Substitutions in a nanobody directed at a 4-vinyl reductase domain protein

The target was a 4-vinyl reductase (4VR) domain-containing protein from Chloroflexota.

Target sequence: MSEERFVVNALARQALEAIQEVMGENGLNAVLRTAGLDRFIGNFPPDNLEPDVKAVEYARLNAAIEDFYGRGARGFLQRIGKASFQYGVREQPMLMGLAGIALKALPQRQRMKFVLNSVADALKKSNPAVDAQVGEEGGRLIYTESSCAICEGRTSAEPVCHLYVGSLAEAIKWATGVEFKVLETHCKAKGDAFCRFEVQEEGGE

Starting nanobody, numbered sequentially along the chain: QLQLVESGGGLVQAGGSMRLSCAASRNILGFDVGWHRQAPGKQRELVAKIFFIFTNYADSVKGRFTISRDNTKNTVYLQMNSLKVEDTAVYYCAAKDDDKDVTYWGQGTQVTVSS

A model of the two together, with the target as the first chain:
């Protein structure tokens, strides 16, 4: 409602790096101009946990990609989310170390749960207001978030957190080596109370 | 087969502390382990859970209860501080093996908080 929400610089930086990787520097700069975020052109947020980027700015960044690319935007945003996960996981040495030991010893479902909990935990550690959680419904893994910055201040007929979908899908692939489809079933931009992501059956890409 | 044995329950004054233990008959490192409680006339509710290093708590116990584990003893603990009368319940340990889609339950231990 009226309280200003923020994302930490590292999260915004990961997204900008991922956008640049997927779309190139010119593509990134065009998106930044469309979003009214020209200040980031040539000047990414520093790699730290200070909460200097507004959640509405992060949402505008995502919305600008949708506006700029139209029908192809969902796929681009999911690819950006996948790249963003890879940038984020490199900055977490404990997770990288655990991946070399704990994940190789676990059955597939436990690897999925481990990495999803690690994503939620990393967000909660960087921002105490984050309420990301991992659960289960009908045998499927569920990831929920009621403070998602991607949809902050947005209104849409359809779910909009495509970058998050890509990040979660890539996290699962990173942990298991297997691609699972991730579907956003609830979104605050649609008027739902929270964003809900469901891990679908293997092979549903 | 996995057996879970709770211990540490009993009577305690409000504001006091108590530690519950859940001893497993074998290694439960990869299990989803949790403490649930059921007060008279109420449904069983999750209190705290632990999966590897990841912990989660019900809002009613955040800041007062701490779940932890000792893998060398195959034991999960619930440290309960600043106890309130409304914490009175039977506390159950549960361990879920996702690989087999089976949940194992202990027999429960009574916790009674008196004013």
């Amino acid at each position: 409602m009226s309280e200003e929400r923020f994302v930490v610089n590292a999260l915004a930086r990961q997204a900008l790096e991922a956008i640049q990787e997927v779309m190139g520097e010119n593509g990134l700069n065009a998106v930044l101009r469309t979003a009214g975020l020209d200040r980031f052109i040539g000047n990414f947020p520093p790699d730290n946990l200070e909460p200097d980027v507004k959640a509405v700015e992060y949402a505008r960044l995502n919305a600008a990609i949708e506006d700029f690319y139209g029908r192809g935007a969902r796929g681009f945003l999911q690819r950006i989310g996948k790249a963003s996960f890879q940038y984020g996981v490199r900055e977490q040495p404990m997770l990288m170390g655990l991946a070399g030991i704990a994940l190789k010893a676990l059955p597939q479902r436990q690897r999925m749960k481990f990495v999803l909990n690690s994503v939620a935990d990393a967000l909660k550690k960087s921002n105490p207001a984050v309420d990301a959680q991992v659960g289960e419904e009908g045998g499927r893994l569920i990831y929920t978030e009621s403070s998602c910055a991607i949809c902050e201040g947005r209104t849409s007929a359809e779910p909009v957190c495509h970058l998050y979908v890509g990040s979660l899908a890539e996290a699962i692939k990173w942990a298991t080596g297997v691609e699972f489809k991730v579907l956003e079933t609830h979104c605050k931009a649609k008027g739902d109370a929270f964003c809900r992501f469901e891990v679908q059956e293997e092979g549903g890409e | 087969q996995l057996q879970l044995v709770e211990s540490g329950g009993g009577l305690v004054q409000a504001g006091g502390s108590m530690r519950l233990s859940c001893a497993a008959s074998r290694n439960i490192l990869g299990f989803d382990v949790g403490w649930h409680r059921q007060a008279p006339g109420k449904q069983r509710e999750l209190v705290a859970k632990i999966f590897f290093i990841f912990t989660n708590y019900a809002d009613s116990v955040k800041g007062r209860f701490t779940i932890s584990r000792d893998n060398t003893k195959n034991t999960v603990y619930l440290q309960m501080n600043s106890l309130k009368v409304e914490d009175t319940a039977v506390y159950y340990c549960a361990a879920k093996d996702d690989d087999k889609d089976v949940t194992y339950w202990g027999q429960g231990t009574q916790v009674t908080v008196s004013s």

All structures and binding outcomes below were predicted by computer, and none was measured.

(1) D32→E + D97→E + D98→S was predicted to weaken binding relative to the starting design, which remained the incumbent. Binder D32 in CDR1 and D98 in CDR3 had each formed a salt bridge with target K113 while lying near the like charge of target E136. Binder D97 had no stable contact. The variant could not be placed reliably on the target, so its contacts offered no explanation.

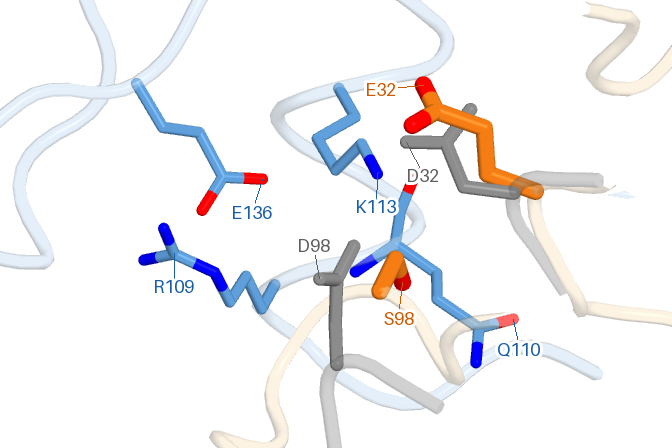
D98→S and D32→E overlaid on the earlier pose, with old side chains gray, new ones orange and target R109, Q110, K113 and E136 blue. Only one of the repeated predictions is pictured each time, with dashes for its possible hydrogen bonds; some don't hold up in repeat predictions, and the text doesn't count them.

(2) G30→T + F51→Y + D97→T ranked lower and was discarded. The backbone of binder G30, in CDR1, had hydrogen-bonded to target Q110, while F51 in CDR2 had rested against target Q110, K113 and F114. A hydroxyl on that packed ring may have been hard to accommodate, but with three substitutions and no dependable pose, the cause remained open.

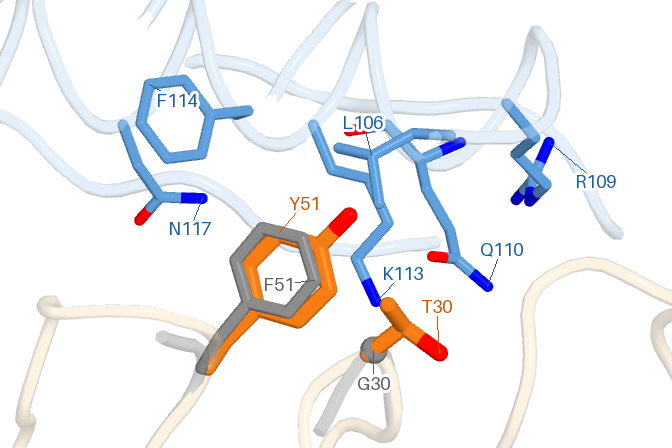
F51→Y and G30→T overlaid on the earlier pose, beside target Q110, K113 and F114.

(3) With D98→R, computed binding went down, and the incumbent was retained. The binder's aspartate had packed against target R109 and K113 and paired with the charge of K113. Although the variant's placement was uncertain, arginine would plausibly be repelled by these two basic residues.

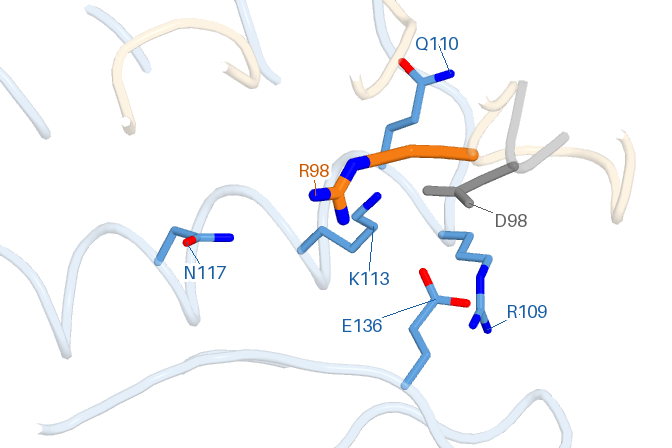
D98→R overlaid on the earlier pose, near target R109, K113 and E136.

(4) D32→Y + F51→W + D98→N was disfavored by the calculation and dropped. It removed both binder carboxylates that had paired with target K113 and enlarged the ring lying against target Q110, K113 and F114. No reliable pose emerged, and either lost charge pairing or crowding could have been responsible.

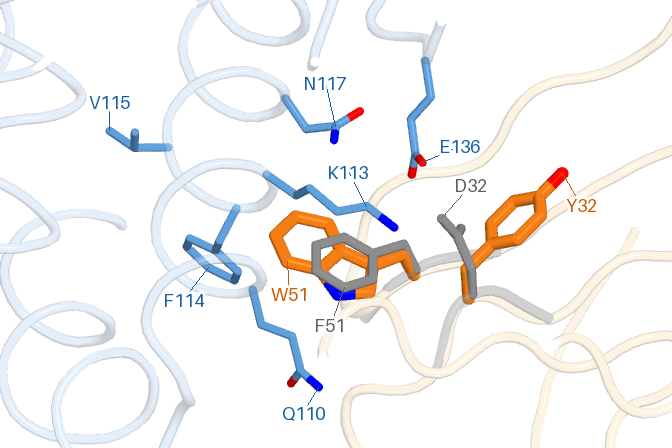
F51→W and D32→Y overlaid on the earlier pose, with target Q110, K113, F114 and E136.

(5) F54→M was predicted to be deleterious, so phenylalanine stayed. This CDR2 residue had lain against F114, N117, S118 and D121 on a target helix. The variant had no well-defined placement. Methionine is also hydrophobic, but its flexible chain may have covered the helix less well than a broad, rigid ring.

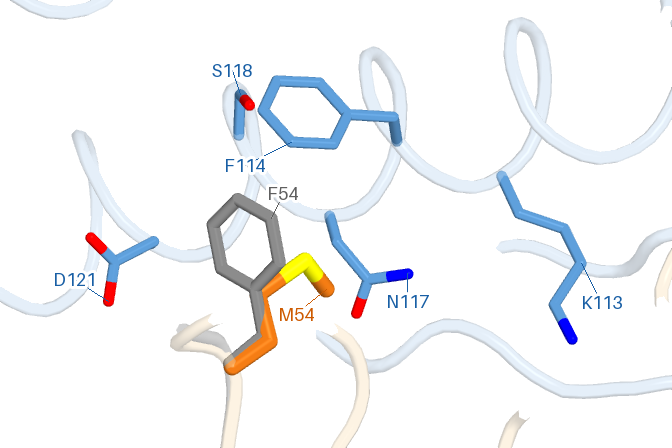
F54→M overlaid on the earlier pose, with target F114, N117, S118 and D121.

(6) I53→T + D98→S + D101→S was predicted to strengthen binding and became the incumbent. Binder residue 98 exchanged its salt bridge to target K113 for a hydrogen bond, gained a backbone hydrogen bond with target R109, and no longer held a negative charge near target E136. Serine may therefore have suited a patch carrying both charges. Binder positions 53 and 101 had no persistent contact before or after, but their contribution could not be excluded, especially as S98 had also appeared in the lower-ranked variant of trial 1.

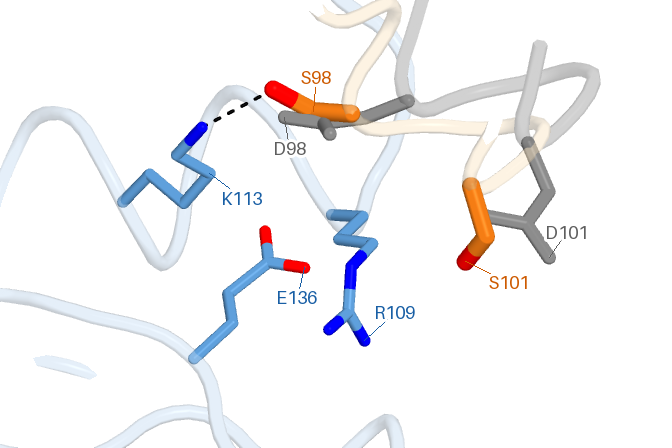
D98→S and D101→S, with target R109, K113 and E136.

(7) G30→I was predicted to be neutral and was not carried forward. In the incumbent, binder G30 only grazed target Q110. Isoleucine made a backbone hydrogen bond with that residue, and binder S98 gained a hydrogen bond to target E136. These added bonds did not translate into a higher ranking.

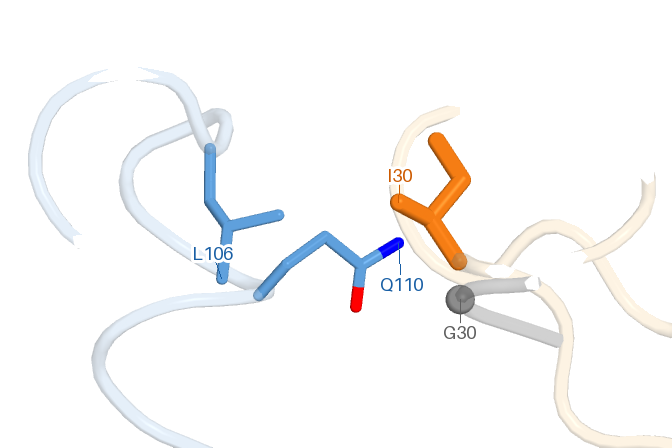
G30→I, with target L106 and Q110.

(8) D32→E + F51→V + S98→T ranked far lower and was set aside. All three original binder residues had contacted target K113, with F51 also meeting target F114 and S98 bonding to target R109. Valine would offer less packing surface than phenylalanine, and threonine's extra methyl group might disturb the hydrogen bonds. Without a credible pose, neither effect could be separated from that of the longer acid.

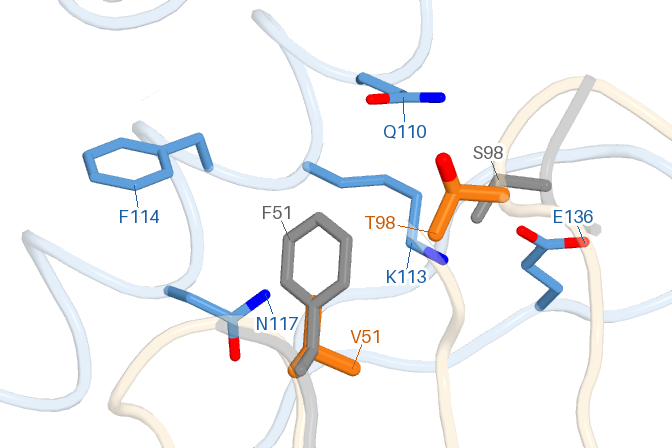
F51→V and S98→T overlaid on the earlier pose, near target K113, F114 and E136.

(9) F52→V + F54→Y + N56→R was strongly disfavored by the calculation, leaving the incumbent unchanged. In the binder's CDR2, F52 had packed against target L106 and F114, F54 had covered the adjoining helix surface, and N56 had only brushed target K124 and Q133. Lost hydrophobic packing was a plausible cause, although the variant could not be positioned well enough to show it.

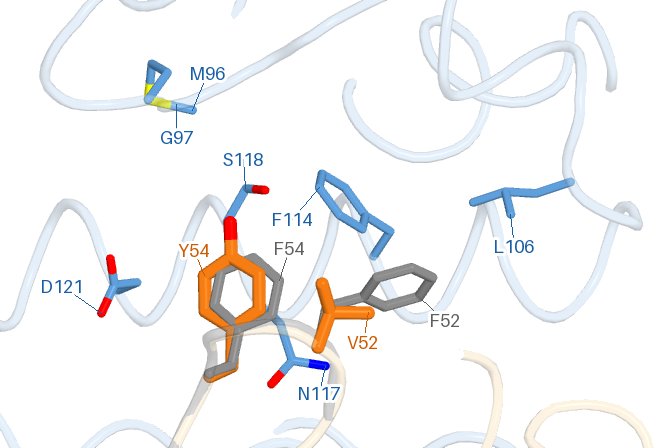
F54→Y and F52→V overlaid on the earlier pose, with target L106, F114, N117, S118 and D121.

(10) F52→S was predicted to weaken binding greatly and was rejected. A small polar side chain replaced the binder ring that had lain against target L106 and F114, and no trustworthy pose remained. This single substitution suggested that covering those nonpolar residues was important to the interface.

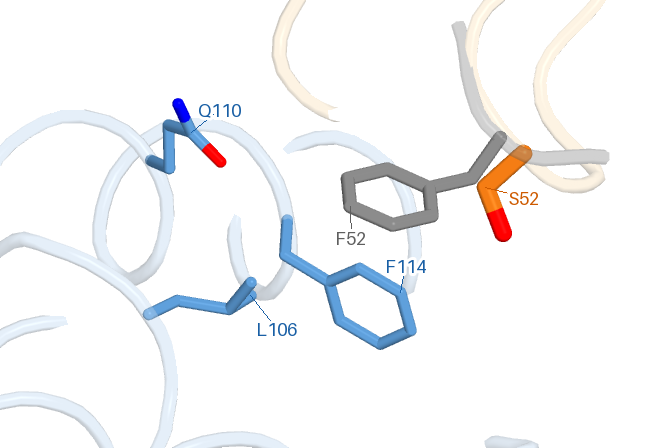
F52→S overlaid on the earlier pose, beside target L106, Q110 and F114.

(11) When F54→M was repeated on the current incumbent, computed binding went down sharply, and it was again discarded. The binder ring's packing against target F114, N117, S118 and D121 gave way to an uncertain placement. The same direction of change in two backgrounds implied that hydrophobicity alone was insufficient here.

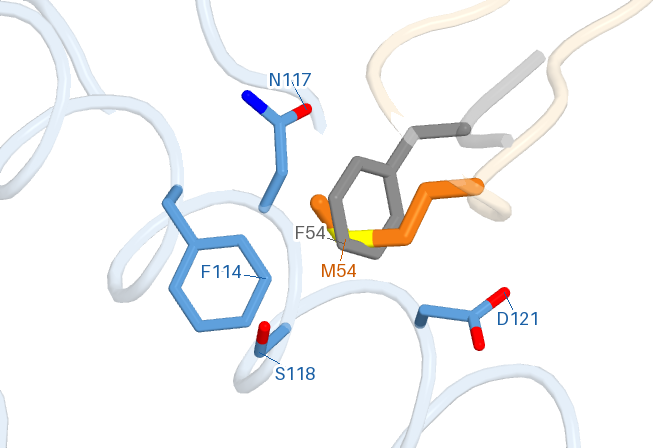
F54→M, with target F114, N117, S118 and D121.

(12) K96→H ranked far higher and became the incumbent. At this CDR3 position, a salt bridge with target E136 was replaced by a hydrogen bond to the same residue. Two neighbors in the binder also gained hydrogen bonds, S98 to target E136 and D99 to target Q110. The shorter, less flexible histidine may have let the loop settle more favorably, outweighing the loss of a charge pair.

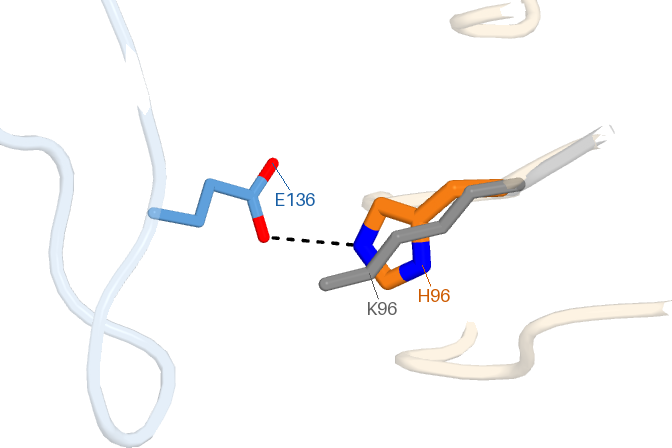
K96→H, with target E136.

(13) L29→I + H96→Y + S98→D was predicted to be highly deleterious and was not kept. Binder Y96 scarcely reached target E136, with which histidine had bonded. Binder D98 formed salt bridges with target R109 and K113, but placed a like charge beside E136 where serine had offered a hydrogen bond. Bonds from binder K49 to the target V134 backbone and from binder D99 to target Q110 also disappeared. Binder residue 29 had no stable contact in either form. The new salt bridges apparently could not compensate for the disrupted hydrogen bonding.

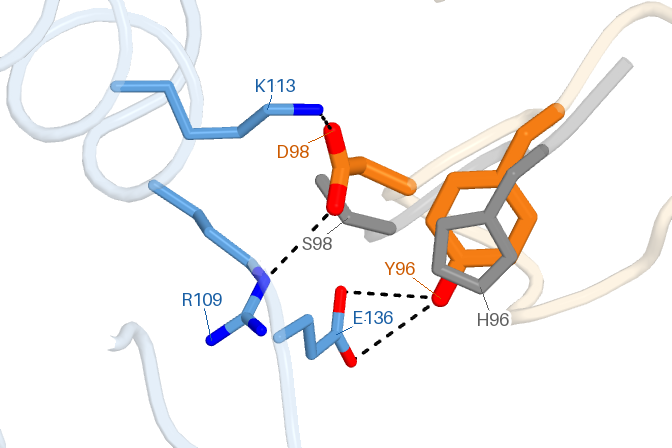
S98→D and H96→Y, with target R109, K113 and E136.

(14) With D32→N + S98→G + D99→A, computed binding went down steeply, and the incumbent stood. The binder lost the charge that had paired with target K113, the hydroxyl that had served target K113 and E136, and the aspartate that had bonded to target Q110. Glycine may also have loosened the loop. No reliable complex was obtained, and the loss could not be assigned to any one substitution.

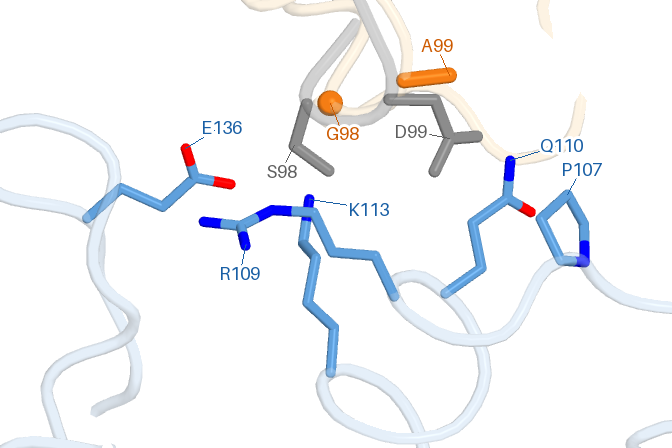
S98→G and D99→A overlaid on the earlier pose, near target R109, Q110, K113 and E136.

(15) G30→I + D32→E + D97→E was favored by the calculation, and all three substitutions were carried forward. Binder I30 packed against target P107 and Q110 and made a backbone hydrogen bond with Q110, which glycine had only skimmed. Binder E32 kept the salt bridge to target K113, packed against it, and no longer lay close to target E136. Binder E97 made slight contact with Q110, against which binder F51 and D99 now also packed. Glutamate's extra reach may have preserved attraction while easing repulsion. Context evidently mattered, since G30→I alone had been predicted to be neutral, and both glutamates had appeared in the disfavored variant of trial 1.

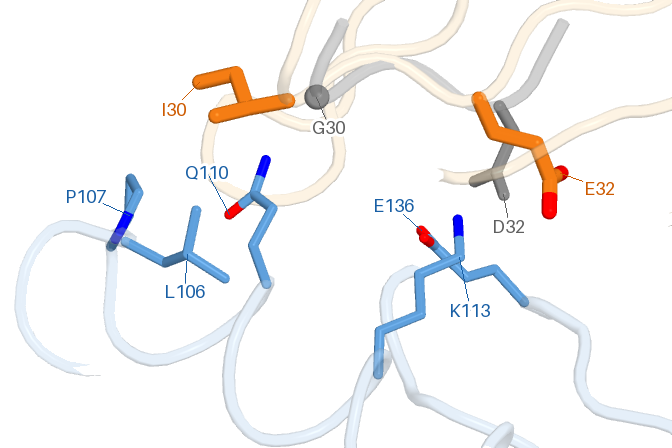
G30→I and D32→E, with target P107, Q110, K113 and E136.

(16) F54→Y was predicted to weaken binding and was not adopted. The binder's tyrosine retained packing against target F114, N117, S118 and D121 and added a hydrogen bond to S118. The contacts thus did not explain the result, although stripping water from the hydroxyl may have cost more than the new bond returned.

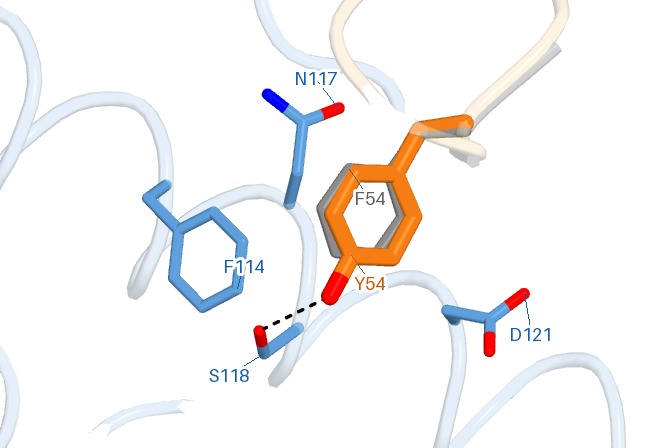
F54→Y, with target F114, N117, S118 and D121.

(17) D99→G ranked far lower, so aspartate was retained. Binder D99 had packed against target P107 and Q110 and hydrogen-bonded to Q110, whereas glycine made only glancing contact with target R109 and E136. Binder S98 gained hydrogen bonds with target R109 and Q110 but lost its bond to K113. The bonds from binder I30 to target Q110 and from binder K49 to target V134 were lost too. Changes across all three CDRs suggested that D99 helped to hold the whole binder in position.

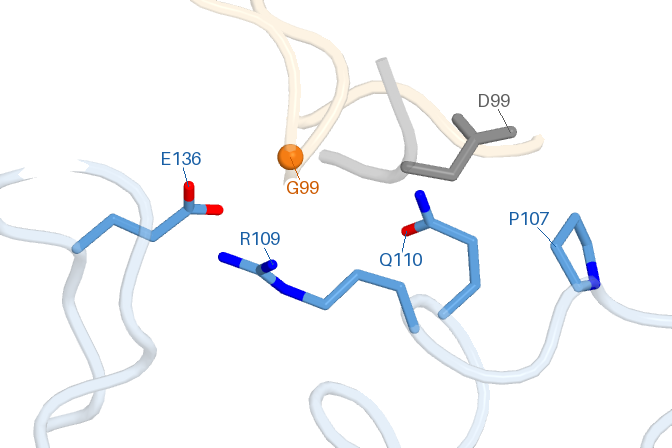
D99→G, with target P107, R109, Q110 and E136.

(18) E97→D + S98→D + S101→D was strongly disfavored by the calculation and discarded. Binder D98 again formed salt bridges with target R109 and K113, but lay near target E136. So did binder D101, whose serine predecessor had lightly touched target R109 and G139. Binder H96 lost its hydrogen bond to E136, while binder residue 97 lost its slight contact with target Q110 and D99 its packing there. As in trial 13, negative charge near E136 was a likely liability, though no substitution was isolated.

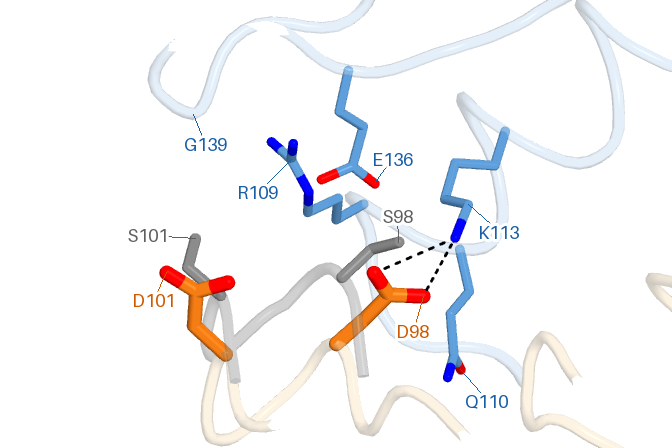
S98→D and S101→D, with target R109, K113, E136 and G139.

The best design overall was the incumbent established in trial 15, which ranked far higher than the start and had a confidently predicted interface. It carried G30→I + D32→E + I53→T + K96→H + D97→E + D98→S + D101→S.

Final sequence: QLQLVESGGGLVQAGGSMRLSCAASRNILIFEVGWHRQAPGKQRELVAKIFFTFTNYADSVKGRFTISRDNTKNTVYLQMNSLKVEDTAVYYCAAHESDKSVTYWGQGTQVTVSS

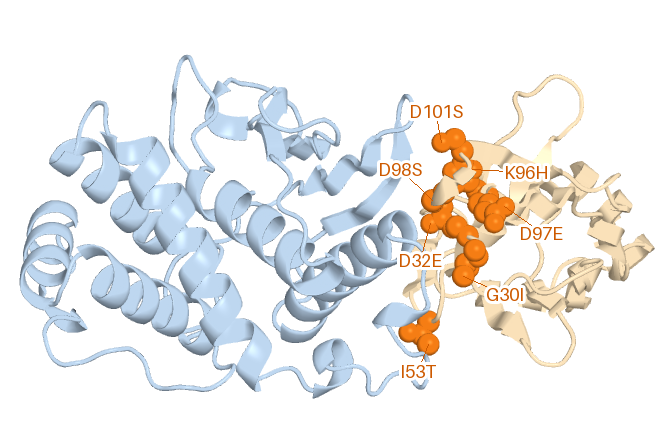
The whole final complex, with the target pale blue, the binder pale orange and side chains that differ from the start as orange spheres.

For this target, the predictions favored an aromatic CDR2, with binder F51, F52 and F54 gathered around target F114. Single substitutions supported phenylalanine over serine at 52 and over methionine or tyrosine at 54, whereas F51 was only changed in combinations. Beside this cluster, they favored an acid at binder position 32 to pair with target K113, histidine at 96 to bond with target E136, and a small neutral hydroxyl at 98 to reach both. Target P107 and Q110 were best served by binder D99, accompanied in the final combination by I30. In the modelled complex, binder L29 against target I101 and binder K49 bonded to the target V134 backbone completed the interface.

The predictions disfavored shrinking the binder's aromatic side chains, placing arginine at 98 or glycine at 99, and combinations that returned aspartate to 98 or 101 near target E136. They tended to prefer an intact network of hydrogen bonds across the target's mixed charges to additional salt bridges.